Q: The target is a methyltransferase type 11 domain-containing protein from Pseudomonadota.

Target sequence: MARVVRPGGRLVLAVWTPDGNVFGMFKVIKQYMPKPEGQPPASPFAWGNTERLMELLGDAFELRFERGTSYYREPDAKAAWRTFVEGYGPVQTLAGKLDAERRNRFESDFVAFHEEFQDELGITVPRDYLIVQGVRR

Starting binder: GKKYKLGLKLDRFGPLMILILEDVEEEIMKMSKYEVAQAALELFPSKEEAKALLSMLDDDEIEVRKEEIN

Predicted structure:
Amino acid sequence: MARVVRPGGRLVLAVWTPDGNVFGMFKVIKQYMPKPEGQPPASPFAWGNTERLMELLGDAFELRFERGTSYYREPDAKAAWRTFVEGYGPVQTLAGKLDAERRNRFESDFVAFHEEFQDELGITVPRDYLIVQGVRR
Amino acid sequence: GKKYKLGLKLDRFGPLMILILEDVEEEIMKMSKYEVAQAALELFPSKEEAKALLSMLDDDEIEVRKEEIN
Repeated sequence: MARVVRPGGRLVLAVWTPDGNVFGMFKVIKQYMPKPEGQPPASPFAWGNTERLMELLGDAFELRFERGTSYYREPDAKAAWRTFVEGYGPVQTLAGKLDAERRNRFESDFVAFHEEFQDELGITVPRDYLIVQGVRR
Repeated sequence: GKKYKLGLKLDRFGPLMILILEDVEEEIMKMSKYEVAQAALELFPSKEEAKALLSMLDDDEIEVRKEEIN
């Protein structure tokens, strides 16, 4: 394996946490994706776990972690669907591959997820994240 | 010696899944965007997770910016 960061070089990573609402949204998307053959794939959201990051990166990097929350806002949940289907490649591609019935169900589930965050001003979705900073040993 | 900075954005919605590497090996400047993404993802917790993420992205979702640092 080639290590691309020289000793003394830096790593900055921003990742969603596995217990956050980005993961919750991804679970909705996953319901409509083709199932892989063989062993289930690992979750891409495992990267938001500091203990796991220490296990895999801690030998090569001196790591520091900071947590935060970003807020995704739209006028309503249907606006969120339009934003993702029009501008987020994985959702756009998936919606294009589904037949009409499944695409309508996908939209309905995606909208229902976001309606949980409705208030008088629209939707406000808290999205917890982790900032990882490392210096290459 | 020359120093290089690599910025990689794997998800265009929000600030998450952004990777910045500084003082990277010169050879990375000659790689395709998929080779860069794969090499960068080798630094993360699991190659299986990295492959899953890449398989979910089309060519438009992988943006790699490379620059020489003065």

A: All structures and binding effects here are model predictions, not experimental findings.

Q: What does Pro15→Gln do? This binder strand residue has no steady contact with the target.

A: It is expected to reduce affinity sharply. The variant has no reliable placement on the target, and the contacts do not explain why. The starting binder remains the template.

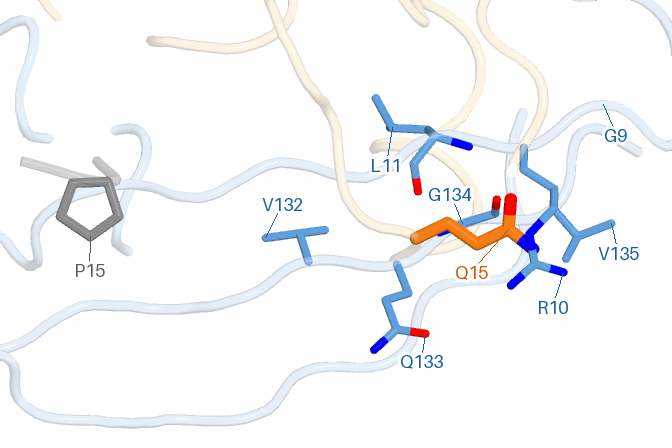
Pro15→Gln, overlaid on the earlier pose near target Arg10, Leu11 and Val135, with the old side chain gray, the new one orange and target residues blue. These views use one predicted model apiece and draw its polar contacts as dashes; only those that persist from model to model count as bonds in the text.

Q: In the binder's second helix, Glu42 rests against target Met1. What about Glu42→Ala?

A: A large reduction in affinity is expected, so the template stays. No convincing complex emerges. Alanine may be too short to keep that contact, though this is a guess.

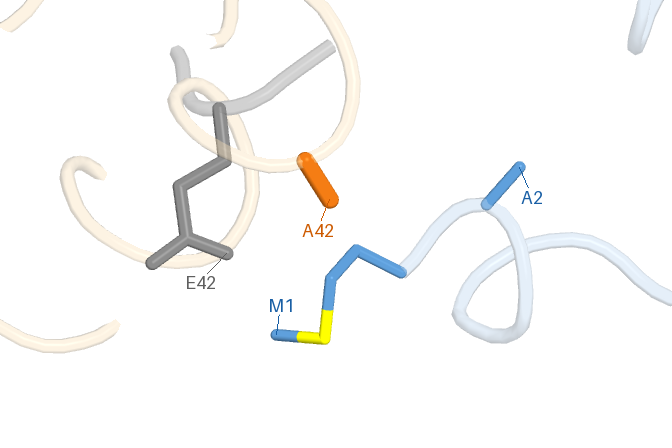
Glu42→Ala beside target Met1 and Ala2.

Q: And Leu21→Phe/Glu49→Ala/Leu53→Phe? Strand residue Leu21 touches target Val5 and Leu11. In the third helix, Glu49 meets target Ala42 and Ser43, and Leu53 meets target Trp47.

A: This step is expected to reduce affinity greatly and is dropped. The binding arrangement becomes uncertain. The rings may crowd spaces suited to leucine, but no single substitution can be blamed.

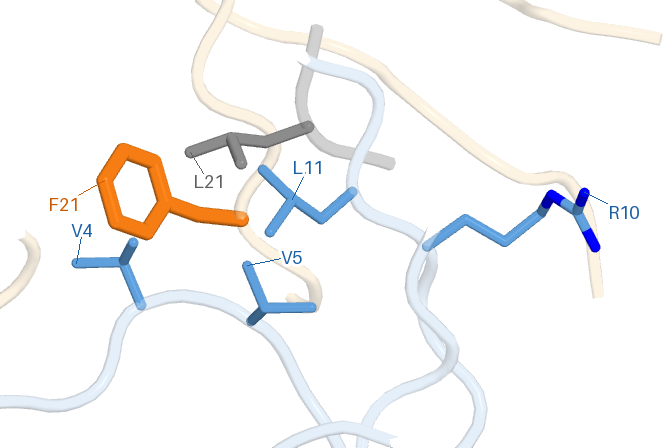
Leu21→Phe, overlaid on the earlier pose near target Val5 and Leu11.

Q: Binder Ile18 forms a backbone hydrogen bond with Ala14 in a target strand. What follows from Ile18→Ser?

A: It is expected to enhance affinity, and this becomes the template. Ser18 keeps the same bond, so the contacts leave the gain unexplained. A smaller side chain might let the paired strands settle more easily.

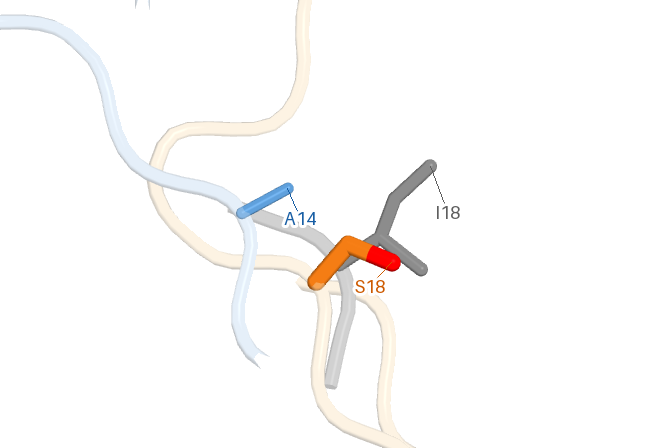
Ile18→Ser opposite target Ala14.

Q: How about Asp23→Met/Ile28→Glu? Loop residue Asp23 holds target Arg6 through a salt bridge, packing and a backbone bond, while Ile28 in the first helix leans on target Val4.

A: Affinity is expected to be much reduced, and the template stands. The binder has no dependable pose. Removing a charge pair while putting a charge against valine could be responsible, but the effects are not separated.

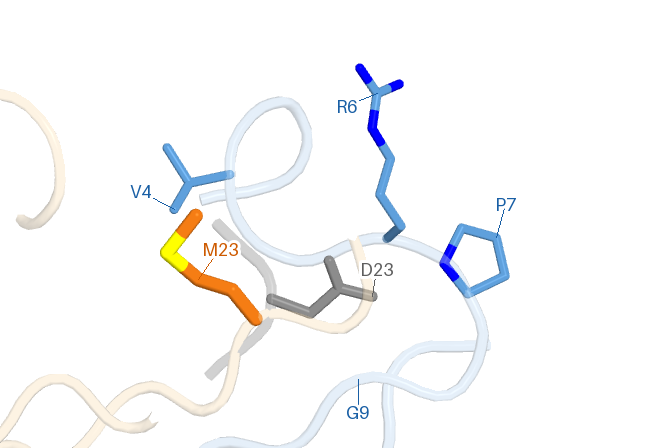
Asp23→Met near target Val4, Arg6 and Pro7.

Q: What about Arg12→Tyr/Pro15→Gln/Leu16→Glu, around the binder's hairpin? Arg12 hydrogen-bonds to the backbone of target Gly87, Pro15 now has a backbone bond to target Trp16, and Leu16 only grazes the target near Trp16.

A: Together they are expected to enhance affinity greatly, giving a new template. Tyr12 and Gln15 pack against target Phe26 and Phe45, and Glu16 hydrogen-bonds to target Trp16. Binder Asp11 gains a hydrogen bond to target Tyr88, while binder Phe13 trades packing on Tyr88 for target Met33 and Pro90.

Better coverage of this aromatic patch probably helps, although the credit belongs to the set. Pro15→Gln fared badly alone in the starting binder, so its context seems to matter.

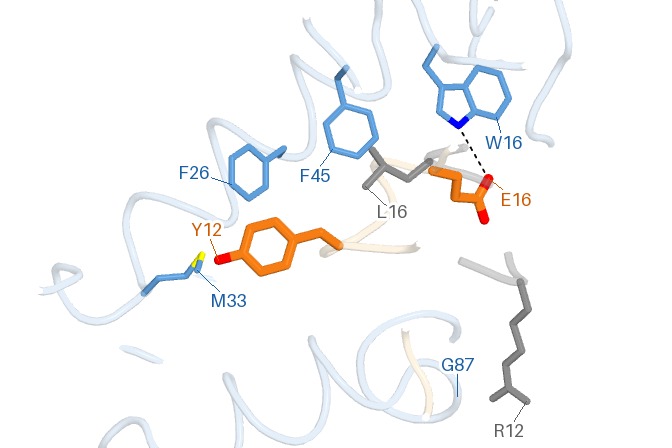
Leu16→Glu and Arg12→Tyr among target Trp16, Phe26, Phe45 and Gly87.

Q: What happens with Asp11→Met/Phe13→Val? Asp11, in the first strand, bonds to and packs against target Tyr88. Phe13, in the turn, touches target Phe26, Ile29, Met33 and Pro90, with a backbone bond to Tyr88.

A: The pair is expected to reduce affinity and is not kept. Met11 leaves Tyr88 and just brushes target Phe45. Val13 keeps its contacts except Pro90, and binder Glu16 loses its bond to target Trp16. Methionine is a poor hydrogen-bond partner for tyrosine, which may contribute, as may valine's small size.

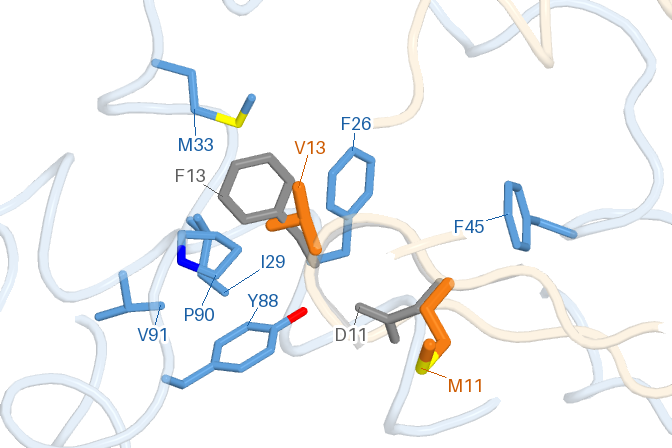
Phe13→Val and Asp11→Met near target Phe26, Ile29, Tyr88 and Pro90.

Q: And Glu25→Pro/Pro45→Asn, both in binder loops? Glu25 packs on target Val4 and Arg6, with a backbone bond to Val4. Pro45 lies against target Trp47.

A: Enhanced affinity is expected, and both enter the template. Pro25 gives up the backbone bond but extends its packing to target Arg3, and Asn45 hydrogen-bonds to Trp47. Binder Glu42 also gains a salt bridge with Arg3. Proline may stiffen its loop while asparagine supplies a polar partner for tryptophan, though their shares are unknown.

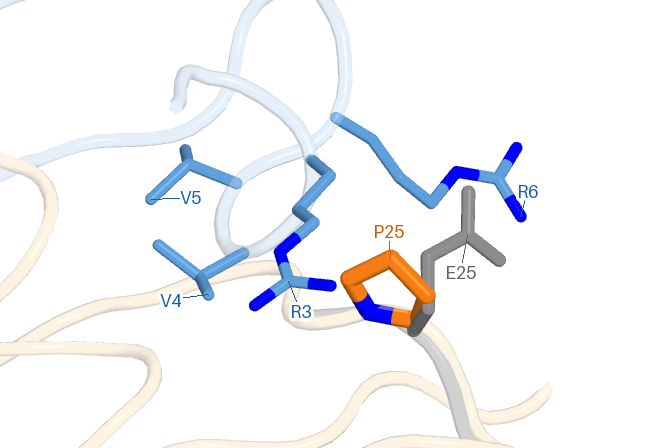
Glu25→Pro beside target Arg3, Val4 and Arg6.

Q: What of Phe13→Leu/Leu19→Ile? Phe13 still occupies the hydrophobic patch around target Phe26, and strand residue Leu19 touches target Leu11 and Leu13.

A: These are expected to reduce affinity, leaving the template as it is. Binder Leu13 loses target Pro90 and the backbone bond to target Tyr88. Ile19 keeps target Leu11 but misses target Leu13, perhaps because isoleucine branches closer to the backbone. This step alone cannot say which loss matters.

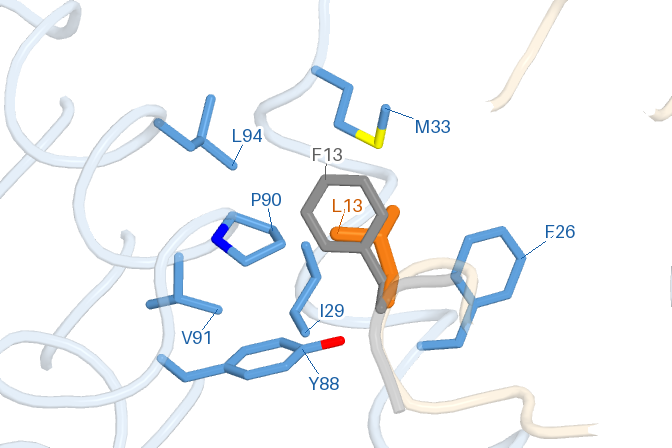
Phe13→Leu among target Phe26, Ile29, Met33 and Pro90.

Q: How does Ser18→Phe/Pro25→Glu fare? Ser18 pairs with the backbone of target Ala14, and Pro25 covers target Arg3, Val4 and Arg6.

A: The expectation is reduced affinity, so neither is kept. Phe18 preserves the strand pairing. Glu25 recovers the backbone bond to Val4 but leaves Arg3, and binder Leu21 and Ile28 slip off Val4. Either renewed bulk at 18 or a looser loop at 25 could account for it.

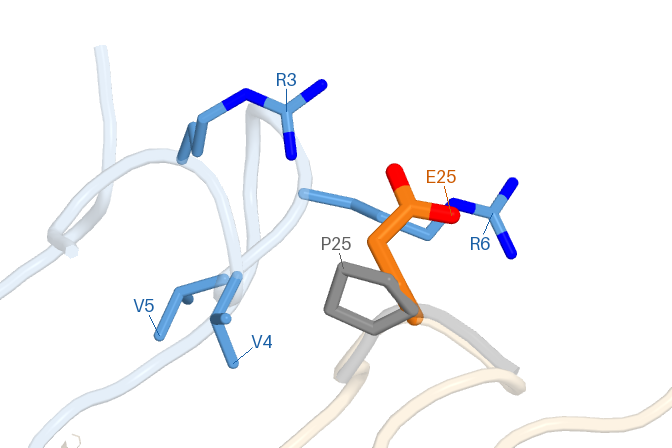
Pro25→Glu beside target Arg3, Val4 and Arg6.

Q: And Gln15→Phe/Pro25→Ser? Gln15 lies against target Phe23, Phe26 and Phe45, with Pro25 on target Arg3, Val4 and Arg6.

A: This combination is expected to reduce affinity and is set aside. Phe15 additionally reaches target Val22 and Pro44, but binder Leu10 and Met17 lose target Phe45. Ser25 makes only a backbone bond to Val4. The ring may displace its neighbors, or the missing proline may outweigh the extra packing.

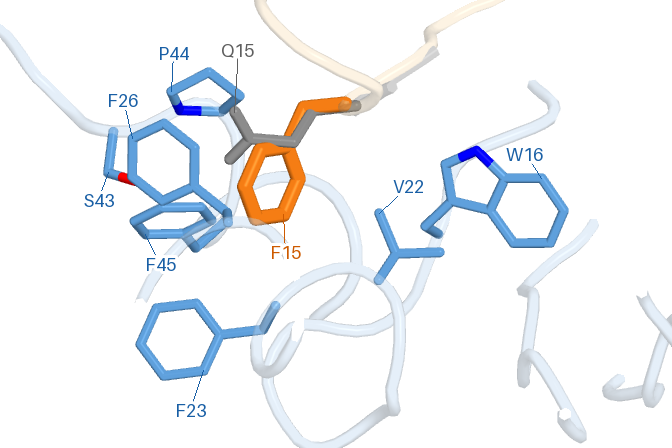
Gln15→Phe among target Val22, Phe23, Phe26 and Phe45.

Q: Binder Asn45 hydrogen-bonds to target Trp47. What does Asn45→Glu do?

A: Affinity is expected to stay about the same, and the template keeps asparagine. Glu45 retains the bond and also packs against the ring. Either side chain can accept a hydrogen bond, which may explain the tolerance.

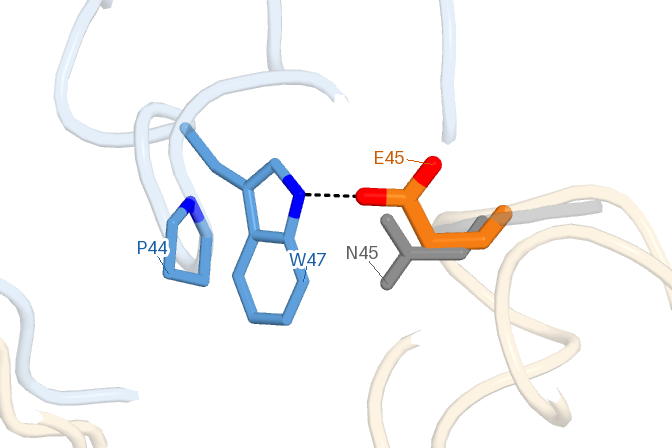
Asn45→Glu near target Pro44 and Trp47.

Q: What about Glu16→Phe/Asp23→Asn? Glu16 hydrogen-bonds to target Trp16, and Asp23 has its salt bridge, packing and backbone bond with target Arg6.

A: Little change in affinity is expected, so the template carries on. Phe16 packs on Trp16 instead. Asn23 loses the salt bridge but keeps the other Arg6 contacts and adds target Gly9. The charges seem dispensable here, unless a gain masks a loss.

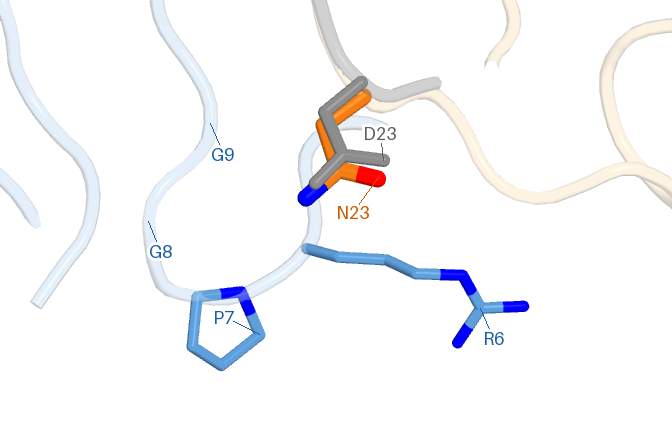
Asp23→Asn near target Arg6, Pro7 and Gly9.

Q: And Phe13→Leu by itself, replacing the ring that meets target Phe26, Ile29, Met33 and Pro90?

A: It is expected to leave affinity essentially unchanged and is not adopted. Leucine again loses Pro90 and the backbone bond to target Tyr88, but apparently covers enough of the hydrophobic patch. That points to Leu19→Ile, alone or in combination, as the cause of the earlier pair's decline.

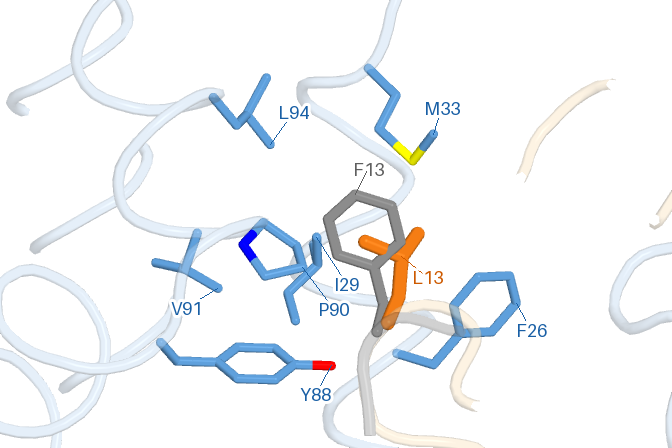
Phe13→Leu near target Phe26, Ile29, Met33 and Tyr88.

Q: What comes of Ser18→Pro/Glu22→Lys/Leu43→Asn? Ser18 and Glu22 pair with the backbones of target Ala14 and Arg10, and Glu22 also forms a salt bridge with Arg10. Leu43, in the second helix, touches target Met1, Val4 and Leu57.

A: A steep reduction in affinity is expected, and the template is retained. No trustworthy pose remains. Each substitution is a plausible cause: proline lacks the amide hydrogen used in strand pairing, lysine may repel Arg10, and asparagine is poorly suited to a hydrophobic surface.

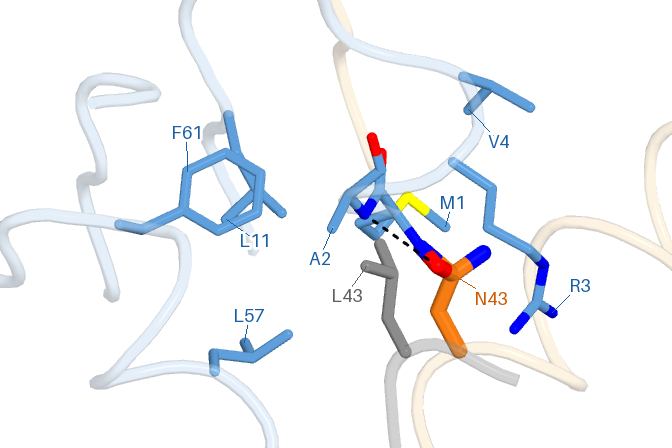
Leu43→Asn near target Met1, Val4, Leu57 and Phe61.

Q: What does Glu16→Ala do to a residue that hydrogen-bonds to target Trp16?

A: Affinity is expected to hold roughly steady, and Glu16 stays. Ala16 only skims the target around Trp16 and Phe45, suggesting that the hydrogen bond contributes little.

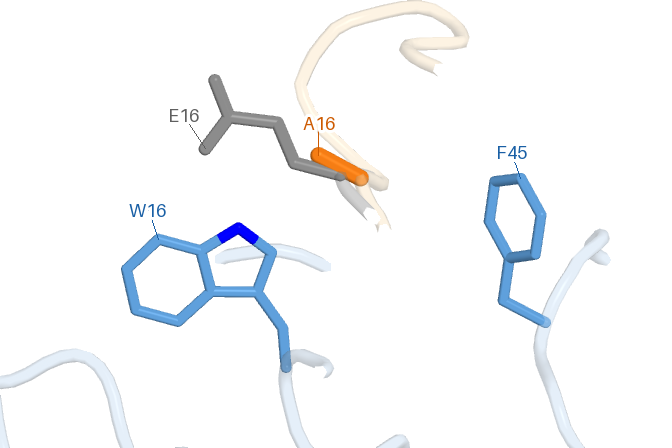
Glu16→Ala near target Trp16 and Phe45.

Q: Which design is best overall?

A: The template carrying Arg12→Tyr/Pro15→Gln/Leu16→Glu/Ile18→Ser/Glu25→Pro/Pro45→Asn. It has a confidently modelled interface and far higher expected affinity than the starting binder.

Final binder: GKKYKLGLKLDYFGQEMSLILEDVPEEIMKMSKYEVAQAALELFNSKEEAKALLSMLDDDEIEVRKEEIN

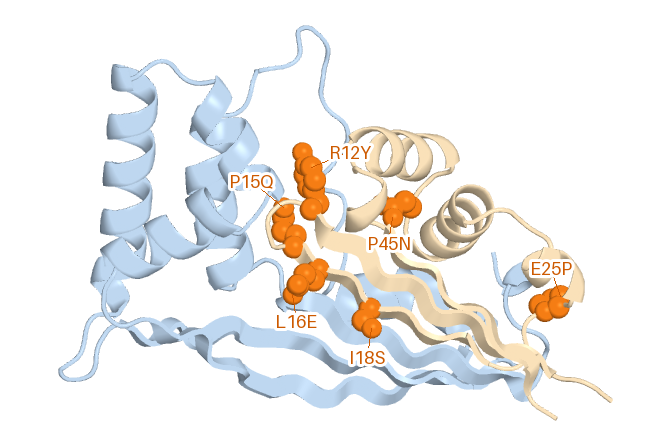
The whole final complex, with the target pale blue, the binder pale orange and side chains that differ from the start as orange spheres.

Q: What does this target want from a binder?

A: The predictions favor a strand whose backbone at positions 18, 20 and 22 pairs with target Ala14, Val12 and Arg10. Serine is preferred to isoleucine at 18, and leucines at 19 and 21 cover the hydrophobic target strand.

At the hairpin, they favor Tyr12 with Gln15 against the aromatic patch around target Phe26, and phenylalanine or leucine at 13. Asp11 supplies a polar partner for target Tyr88. Position 16 is permissive, and asparagine or glutamate at 45 suits target Trp47.

Near the start of the target chain, the favored designs have Pro25 and hydrophobic Ile28 and Leu43 around target Val4, with Glu42 beside target Arg3 and aspartate or asparagine at 23 against target Arg6.

The predictions argue against alanine at 42. They also caution against proline at 18, lysine at 22, isoleucine at 19, bulky rings at 21 and 53, and polar residues at 28 and 43, although each of these appears only alongside other substitutions.